# A minibinder against a Serpula lacrymans ubiquitin-like domain

A tyrosine stands out from a strand of this target, a ubiquitin-like domain-containing protein from Serpula lacrymans var. lacrymans. The starting 74-residue minibinder lays a short strand beside it and brings two helices against the charged surface nearby. All structures here are predictions, and the verdicts on binding are computed from them rather than measured.

Target sequence: MSADYPDDDKRRKIQLKVVFQGRTLYFSTKRTSSLRRLIDAAADRLGIDRDAVRFQYNGITLRGDERETPQELDMEEDDEIDVHIEQIGGYGPCDNIDARRANAATGLLH

Starting binder: SFEELSEEELKRLLRILEELLEYLDEIYDYPGLIAVEGGDAAEIRAANRRNQRIVRTMMNIVARMIREVRRLLA

The two are predicted to dock like this:
């Protein structure tokens, strides 16, 4: 195998959609590149905290792992990644504290 | 022509070219040379592909220059 990256086909990018709350972003990424870069770019463009959402592809939650690539997940042109607000285990109406009663609820945790 | 450069000048040029190629590679690898919100998927894909071809052409030119400089230093 003489040439590592001889032609553009091995470096070809595919277009993926990222959808959040009715907003659709289009990203172009190499099939061999980690989806972490795409996830970080999408969160930045959407103005959201990466840790406040989860990205899902075909029911798989994407972790931003260095091994999660379009090629590994067999993604194709215009495939869709859905963004959902991450559910944080807490109570809204009781202002959050009941789950912490099993702990010595200090109320001063920062 | 690179043939008129001294060995030290060729080494400096090589470092510059290698850094430039690395930078172009980072630009090419960045998801969406133009990350776009909304619009027509096919038109966006075509525009991004045009931009990708431009960057790739620049990379090919720099890679050829690197090969020539390395040949002269061999």
């Amino acid at each position: 195998m003489s040439a590592d990256y001889p032609d553009d086909d091995k470096r070809r990018k595919i277009q993926l959609k990222v959808v959040f709350q009715g907003r659709t972003l289009y990203f172009s990424t190499k099939r061999t590149s980690s989806l972490r870069r795409l996830i970080d770019a999408a969160a930045d463009r959407l103005g959201i905290d990466r840790d406040a959402v989860r990205f899902q592809y075909n029911g798989i939650t994407l972790r931003g792992d260095e091994r999660e690539t379009p090629q590994e997940l067999d993604m194709e042109e215009d495939d869709e990644i859905d963004v959902h607000i991450e559910q944080i285990g807490g109570y809204g109406p009781c202002d959050n504290i009941d789950a912490r009663r099993a702990n010595a609820a200090t109320g001063l945790l920062h | 022509s690179f043939e008129e450069l001294s060995e030290e000048e060729l080494k400096r040029l090589l470092r510059i070219l290698e850094e430039l190629l690395e930078y172009l590679d980072e630009i090419y690898d960045y998801p969406g040379l133009i990350a776009v919100e909304g619009g027509d998927a096919a038109e966006i894909r075509a525009a991004n592909r045009r931009n990708q071809r431009i960057v790739r052409t620049m990379m090919n030119i720099v890679a050829r220059m690197i090969r020539e400089v390395r040949r002269l230093l061999a």

Each step mutates the running best and is compared with it. Residues belong to the binder unless marked as the target's.

## The helices and the short strand

Step 1 is M59→Q in helix 2, where the methionine only grazes target R11. The variant shows improved predicted binding and becomes the running best. Q59 hydrogen-bonds to target R11 and packs against target Y5, while R56 settles against that arginine and D25 loses its salt bridge to it. An amide probably suits this polar spot because it can accept a hydrogen bond far more readily than methionine.

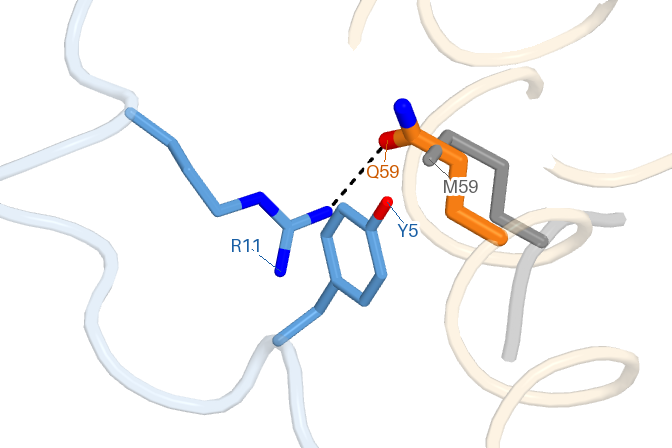
M59→Q beside target Y5 and R11, with the old side chain gray, the new one orange and target residues blue. Dashes in these pictures mark polar contacts in a single prediction; the text counts only contacts that most of the models share.

Step 2 is N48→Q, lengthening a helix 2 residue that rests on target S28. The model says this weakens the interface, so it is dropped. No reliable binding pose emerges. Since the amide is retained, the extra methylene may simply not fit.

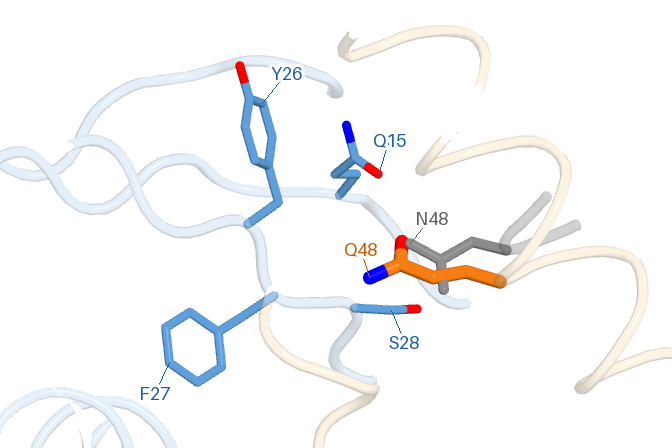
N48→Q with target Q15, Y26, F27 and S28.

Step 3 pairs Y28→M in helix 1 with V36→A in the strand. Y28 packs against target R11, K13 and K30 and hydrogen-bonds to the backbone of that arginine, while V36 brushes target T24 to Y26. The predicted verdict is unfavorable, and neither is kept. M28 retains only a backbone hydrogen bond to target K13, and A36 touches as lightly as valine did. Losing the ring and hydroxyl is the likelier cost, though the pair is not separated.

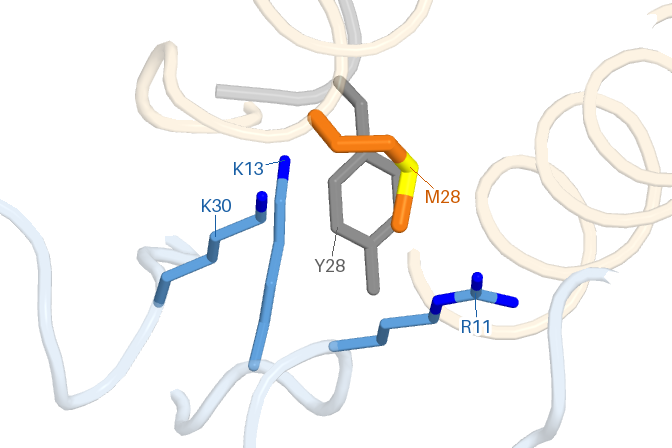
Y28→M with target R11, K13 and K30.

Step 4 combines R49→K and R56→D in helix 2. R49 forms a salt bridge with target E77, and R56 forms one with target D8 while lying against the like-charged target R11. The variant shows essentially unchanged predicted binding, and the running best stays. K49 finds no steady partner, but D56 pairs with target R11, so gains and losses may cancel.

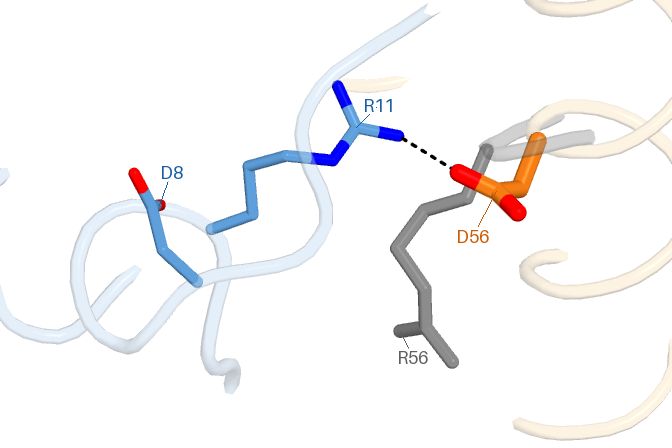
R56→D with target D8 and R11.

Step 5 makes Y30→W in the loop after helix 1 and R45→L in helix 2. Y30 skims target K13, S28, R37 and A41, while R45 bridges to target E77 and D78 and hydrogen-bonds through backbone to target Q15. The model says the pair greatly weakens the interface, and it is discarded. The binder has no dependable pose. Leucine cannot pair with acids and tryptophan may crowd the loop, so either could be responsible.

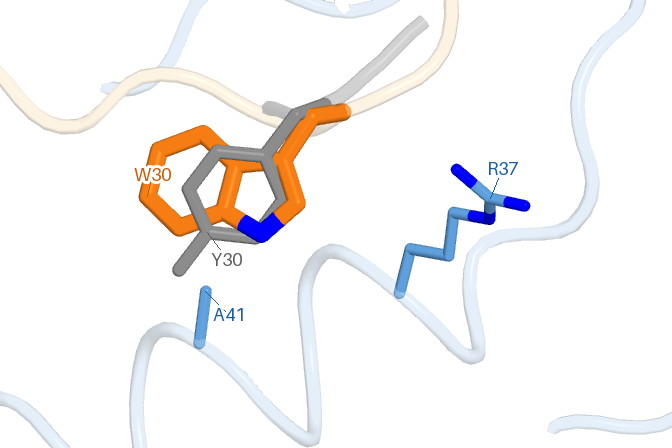
Y30→W near target R37 and A41, with the variant laid onto the earlier design's pose.

Step 6 tries R56→E alone, again replacing the arginine between target D8 and R11. The computed verdict is neutral, and R56 stays. E56 hardly reaches target R11, while R67 gains a salt bridge to target D4. With acid and base faring alike, charge at 56 seems to matter little.

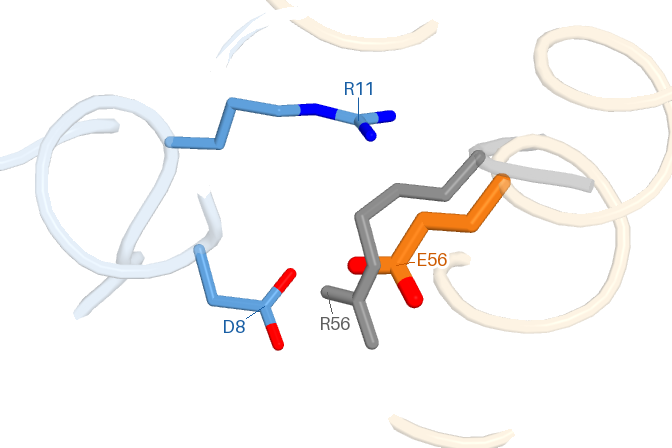
R56→E with target D8 and R11.

Step 7 is A35→D, at a strand position in light contact with target Y26. The variant shows sharply reduced predicted binding and is dropped. The model cannot place it with confidence. Plausibly, a carboxylate is costly to bury where the strands meet, and aspartate is also a poor strand former.

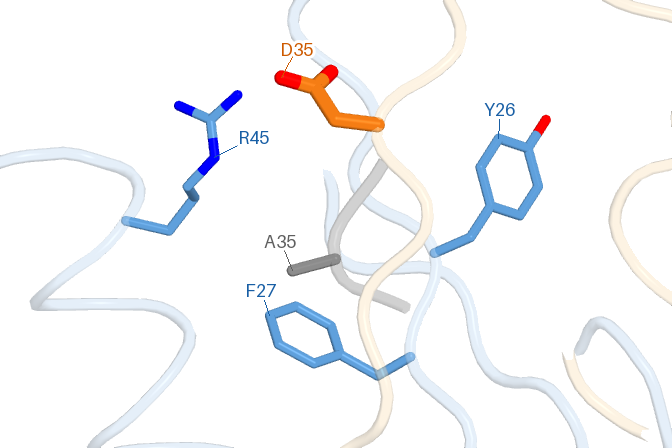
A35→D near target Y26, F27 and R45, with the variant laid onto the earlier design's pose.

Step 8 brings L33→Y in the loop, I34→V and V36→A in the strand, and Q52→E in helix 2. L33 has no steady contact, I34 and V36 graze the target strand around Y26, and Q52 packs on target K13 and hydrogen-bonds to target S28. The model says the set strengthens the interface, and all four are carried forward.

Y33 now lies against target L25, Y26, F27 and R45. E52 keeps the glutamine's contacts, V34 and A36 make no steady ones, and N60 gains a hydrogen bond to target D8. The new aromatic packing is an appealing explanation, but no mutation can be credited alone. Evidently A36 can be tolerated, which adds to the suspicion on Y28→M in step 3.

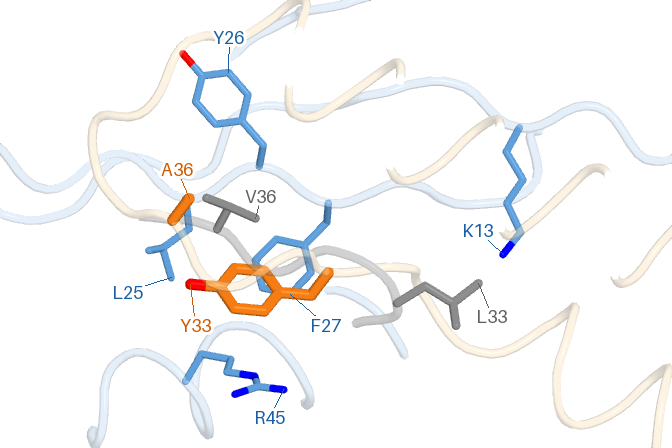
L33→Y and V36→A with target K13, L25, Y26, F27 and R45.

## Facing the target's N-terminal segment

Step 9 is R67→M, late in helix 2, where the arginine leans on target D4. The predicted verdict is neutral, and the mutation is not kept. M67 has no lasting contact, and G32 and N48 lose their contacts with target S28. The touch on target D4 appears dispensable.

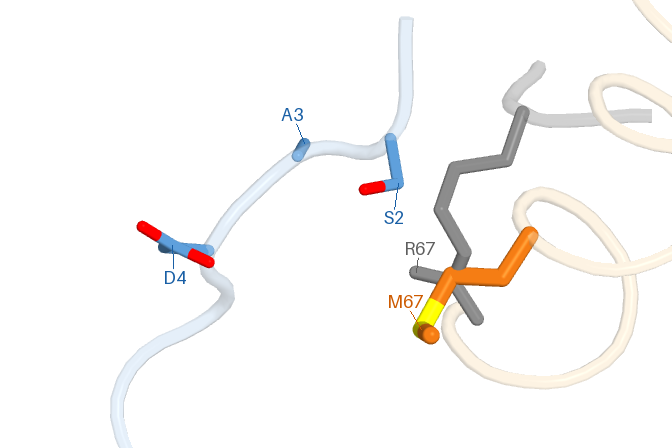
R67→M with target S2, A3 and D4.

Step 10 is D25→L in helix 1, replacing an aspartate that hydrogen-bonds to target Y5 and packs against it. The variant shows reduced predicted binding, so D25 stays. Leucine makes no steady contact, and L21 and Q59 also stop packing on that tyrosine. The hydrogen bond probably holds the ring where its neighbors can reach it.

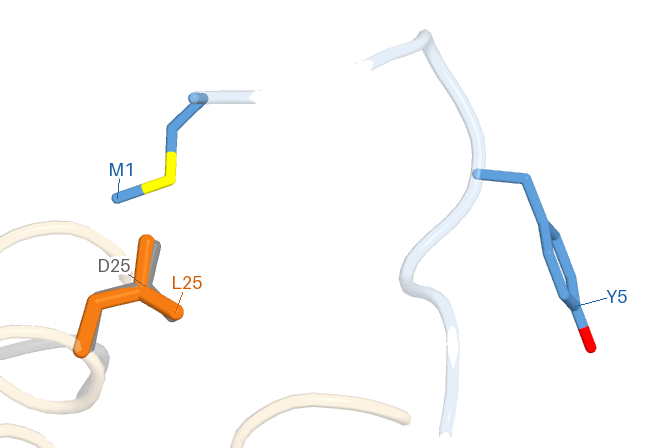
D25→L with target M1 and Y5.

Step 11 makes Q59→R and N60→S in helix 2. Q59 hydrogen-bonds to target Y5 and R11, and N60 to target D8 and R11. The model says the pair weakens the interface, and both are dropped. R59 puts a positive charge near target R11, S60 loses its partners, and L21 and D25 give up contacts with target Y5. Repulsion and shorter reach could both disrupt this polar network.

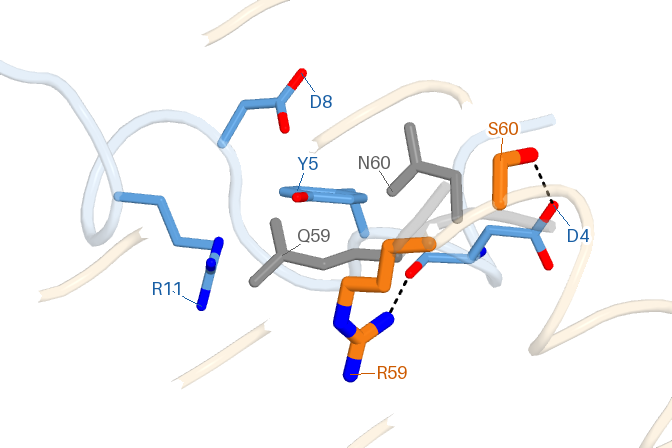
Q59→R and N60→S with target D4, Y5, D8 and R11.

## The loops and the central face of helix 2

Step 12 combines G32→P in the loop with T57→A in helix 2. G32 shares a backbone hydrogen bond with target S28, and T57 has no steady contact. The predicted verdict is favorable, making this the running best.

The pose shifts. P32 only brushes target F27 to T29, A57 stays clear of the target, and P31 leaves target R37 and L38. Meanwhile R45 adds a hydrogen bond to target Q15 and packs on target Y26, and R56 bridges to target D8. Proline may stiffen the loop and reseat helix 2, although alanine's helix preference could also contribute.

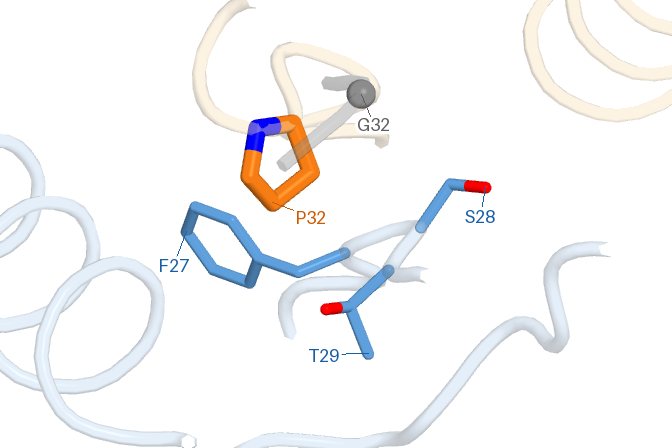
G32→P with target F27, S28 and T29.

Step 13 makes R45→V, E52→D, R56→E and R70→L, all in helix 2. R45 engages target Q15, Y26, E77 and D78, and E52 contacts target K13 and S28. R56 and R70 bridge to target D8 and D4, respectively. The variant shows reduced predicted binding and is set aside.

V45 still packs on target Q15 and Y26 but loses its hydrogen bonds and salt bridges. D52 pairs with target K13 but misses target S28, E56 rests on target R11, and L70 makes no steady contact. The polar losses at 45 are a likely cost, though not an isolated one.

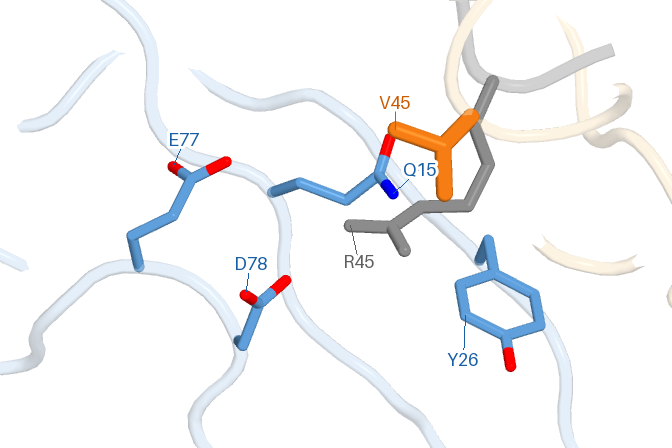
R45→V with target Q15, Y26, E77 and D78.

Step 14 combines P31→L in the loop with R45→K, R49→Q and R70→Y in helix 2. P31 has no steady partner, R45 and R49 both contact target Q15 and its acidic neighbors, and R70 pairs with target D4. The model says these weaken the interface, and none is kept.

K45 preserves the bridges to target E77 and D78 but loses the hydrogen bonds to target Q15 and the packing on target Y26. Q49 loses contact, while L31 and Y70 only skim the target. Charge alone may not replace arginine's flat, hydrogen-bonding head, but the other mutations cloud that reading.

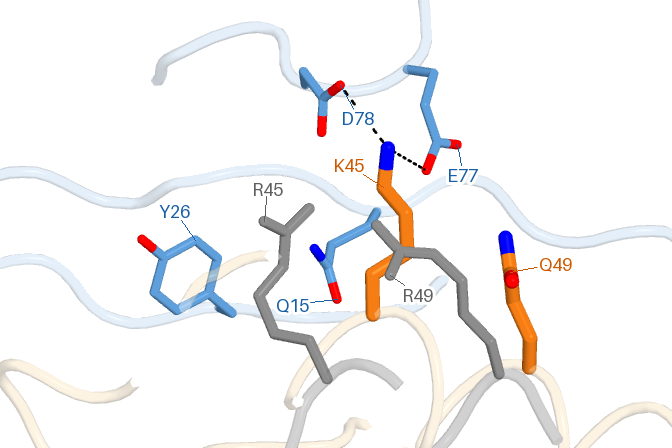
R45→K and R49→Q with target Q15, Y26, E77 and D78.

Step 15 makes R45→V, R56→E, N60→A and R70→L. The three arginines bridge to target acids as in step 13, and N60 hydrogen-bonds to target D8 and R11. The computed verdict is strongly unfavorable, and the running best stands. No convincing pose remains. Step 13 shared three of these mutations and still docked, so losing N60 may matter, although position 52 also differs between the two.

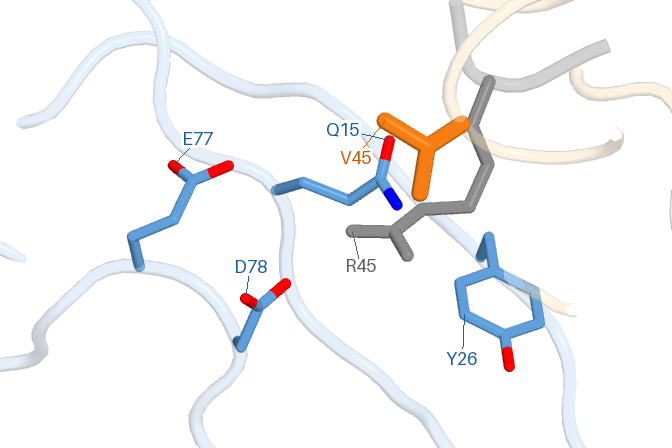
R45→V with target Q15, Y26, E77 and D78.

Step 16 joins Y28→A in helix 1 and E37→L in the loop after the strand with A63→S and R71→T in helix 2. Y28 lies among target R11, K13 and K30, and E37 bridges to target R23 and packs on target L25. A63 touches target Y5, and R71 grazes target M1. The variant shows greatly reduced predicted binding and is discarded. Its placement is too uncertain to read contacts from. Removing the Y28 ring is a reasonable suspect, as in step 3, but the blame may be shared.

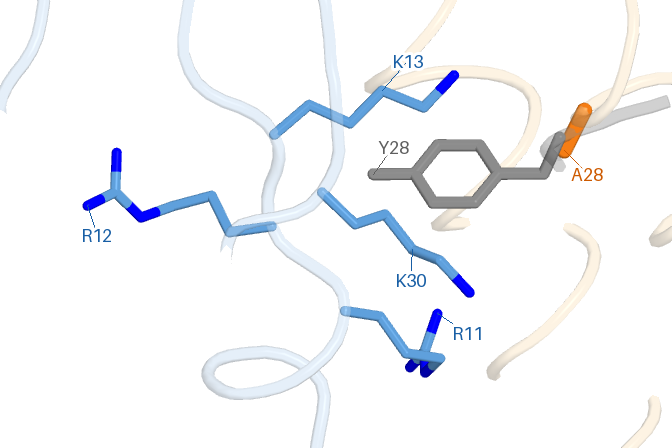
Y28→A near target R11, R12, K13 and K30, with the variant laid onto the earlier design's pose.

Step 17 is E37→D, shortening the loop residue that reaches target R23 and L25. The model says this strengthens the interface, and it is kept. D37 gives up the salt bridge, but gains a backbone hydrogen bond with target T24, a hydrogen bond to target Y26 and packing on both. P32 also gains a backbone bond with target S28 and packs on target A41. The shorter acid probably lets the two strands sit together more closely.

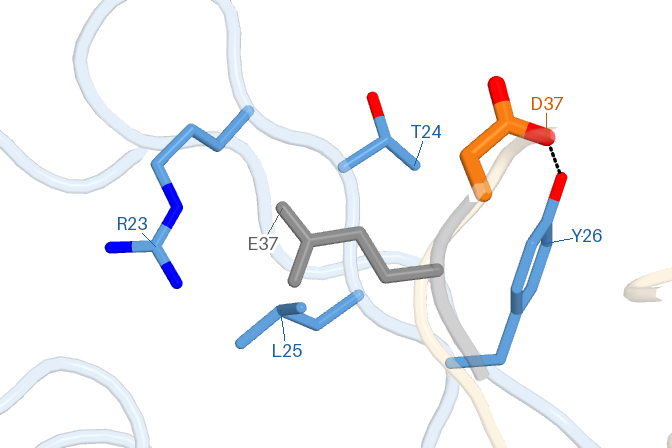
E37→D with target R23, T24, L25 and Y26.

## The assembled interface

The step 17 design is the overall best, with a confidently modelled interface and far better predicted binding than the start. It carries G32→P, L33→Y, I34→V, V36→A, E37→D, Q52→E, T57→A and M59→Q.

Final binder: SFEELSEEELKRLLRILEELLEYLDEIYDYPPYVAADGGDAAEIRAANRRNERIVRAMQNIVARMIREVRRLLA

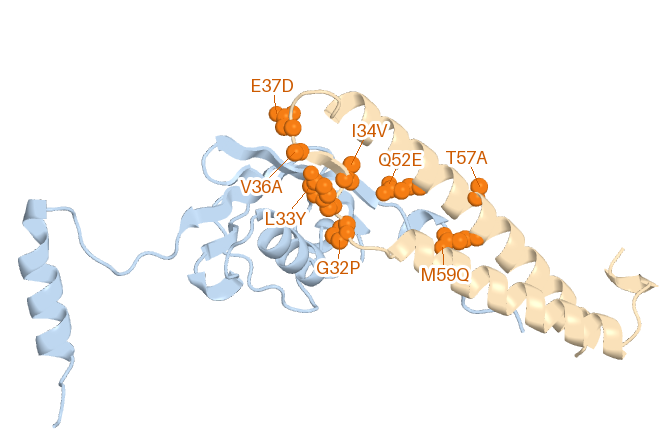
The final complex, with the target pale blue, the binder pale orange and side chains that differ from the start as orange spheres.

## What this target wants

The predictions favor backbone pairing along target T24 to S28, with a small uncharged residue at 35 and a short acid at 37 that hydrogen-bonds to target Y26. Proline at 32 and tyrosine at 33 both pack on target F27, though each arrived alongside other mutations.

On the helices, they favor tyrosine at 28 against target R11, K13 and K30, arginine at 45 spanning target Q15, Y26 and D78, and asparagine at 48. Around target Y5, D8 and R11, the preferred residues are hydrogen-bonding ones: D25, Q59 and N60. The evidence for 28, 45 and 60 comes only from combined mutations. Positions 56 and 67 appear tolerant.

The models argue against aspartate at 35, a longer amide at 48 and leucine at 25. Less directly, they disfavor a positive charge at 59, losing the ring at 28 and replacing the arginine at 45.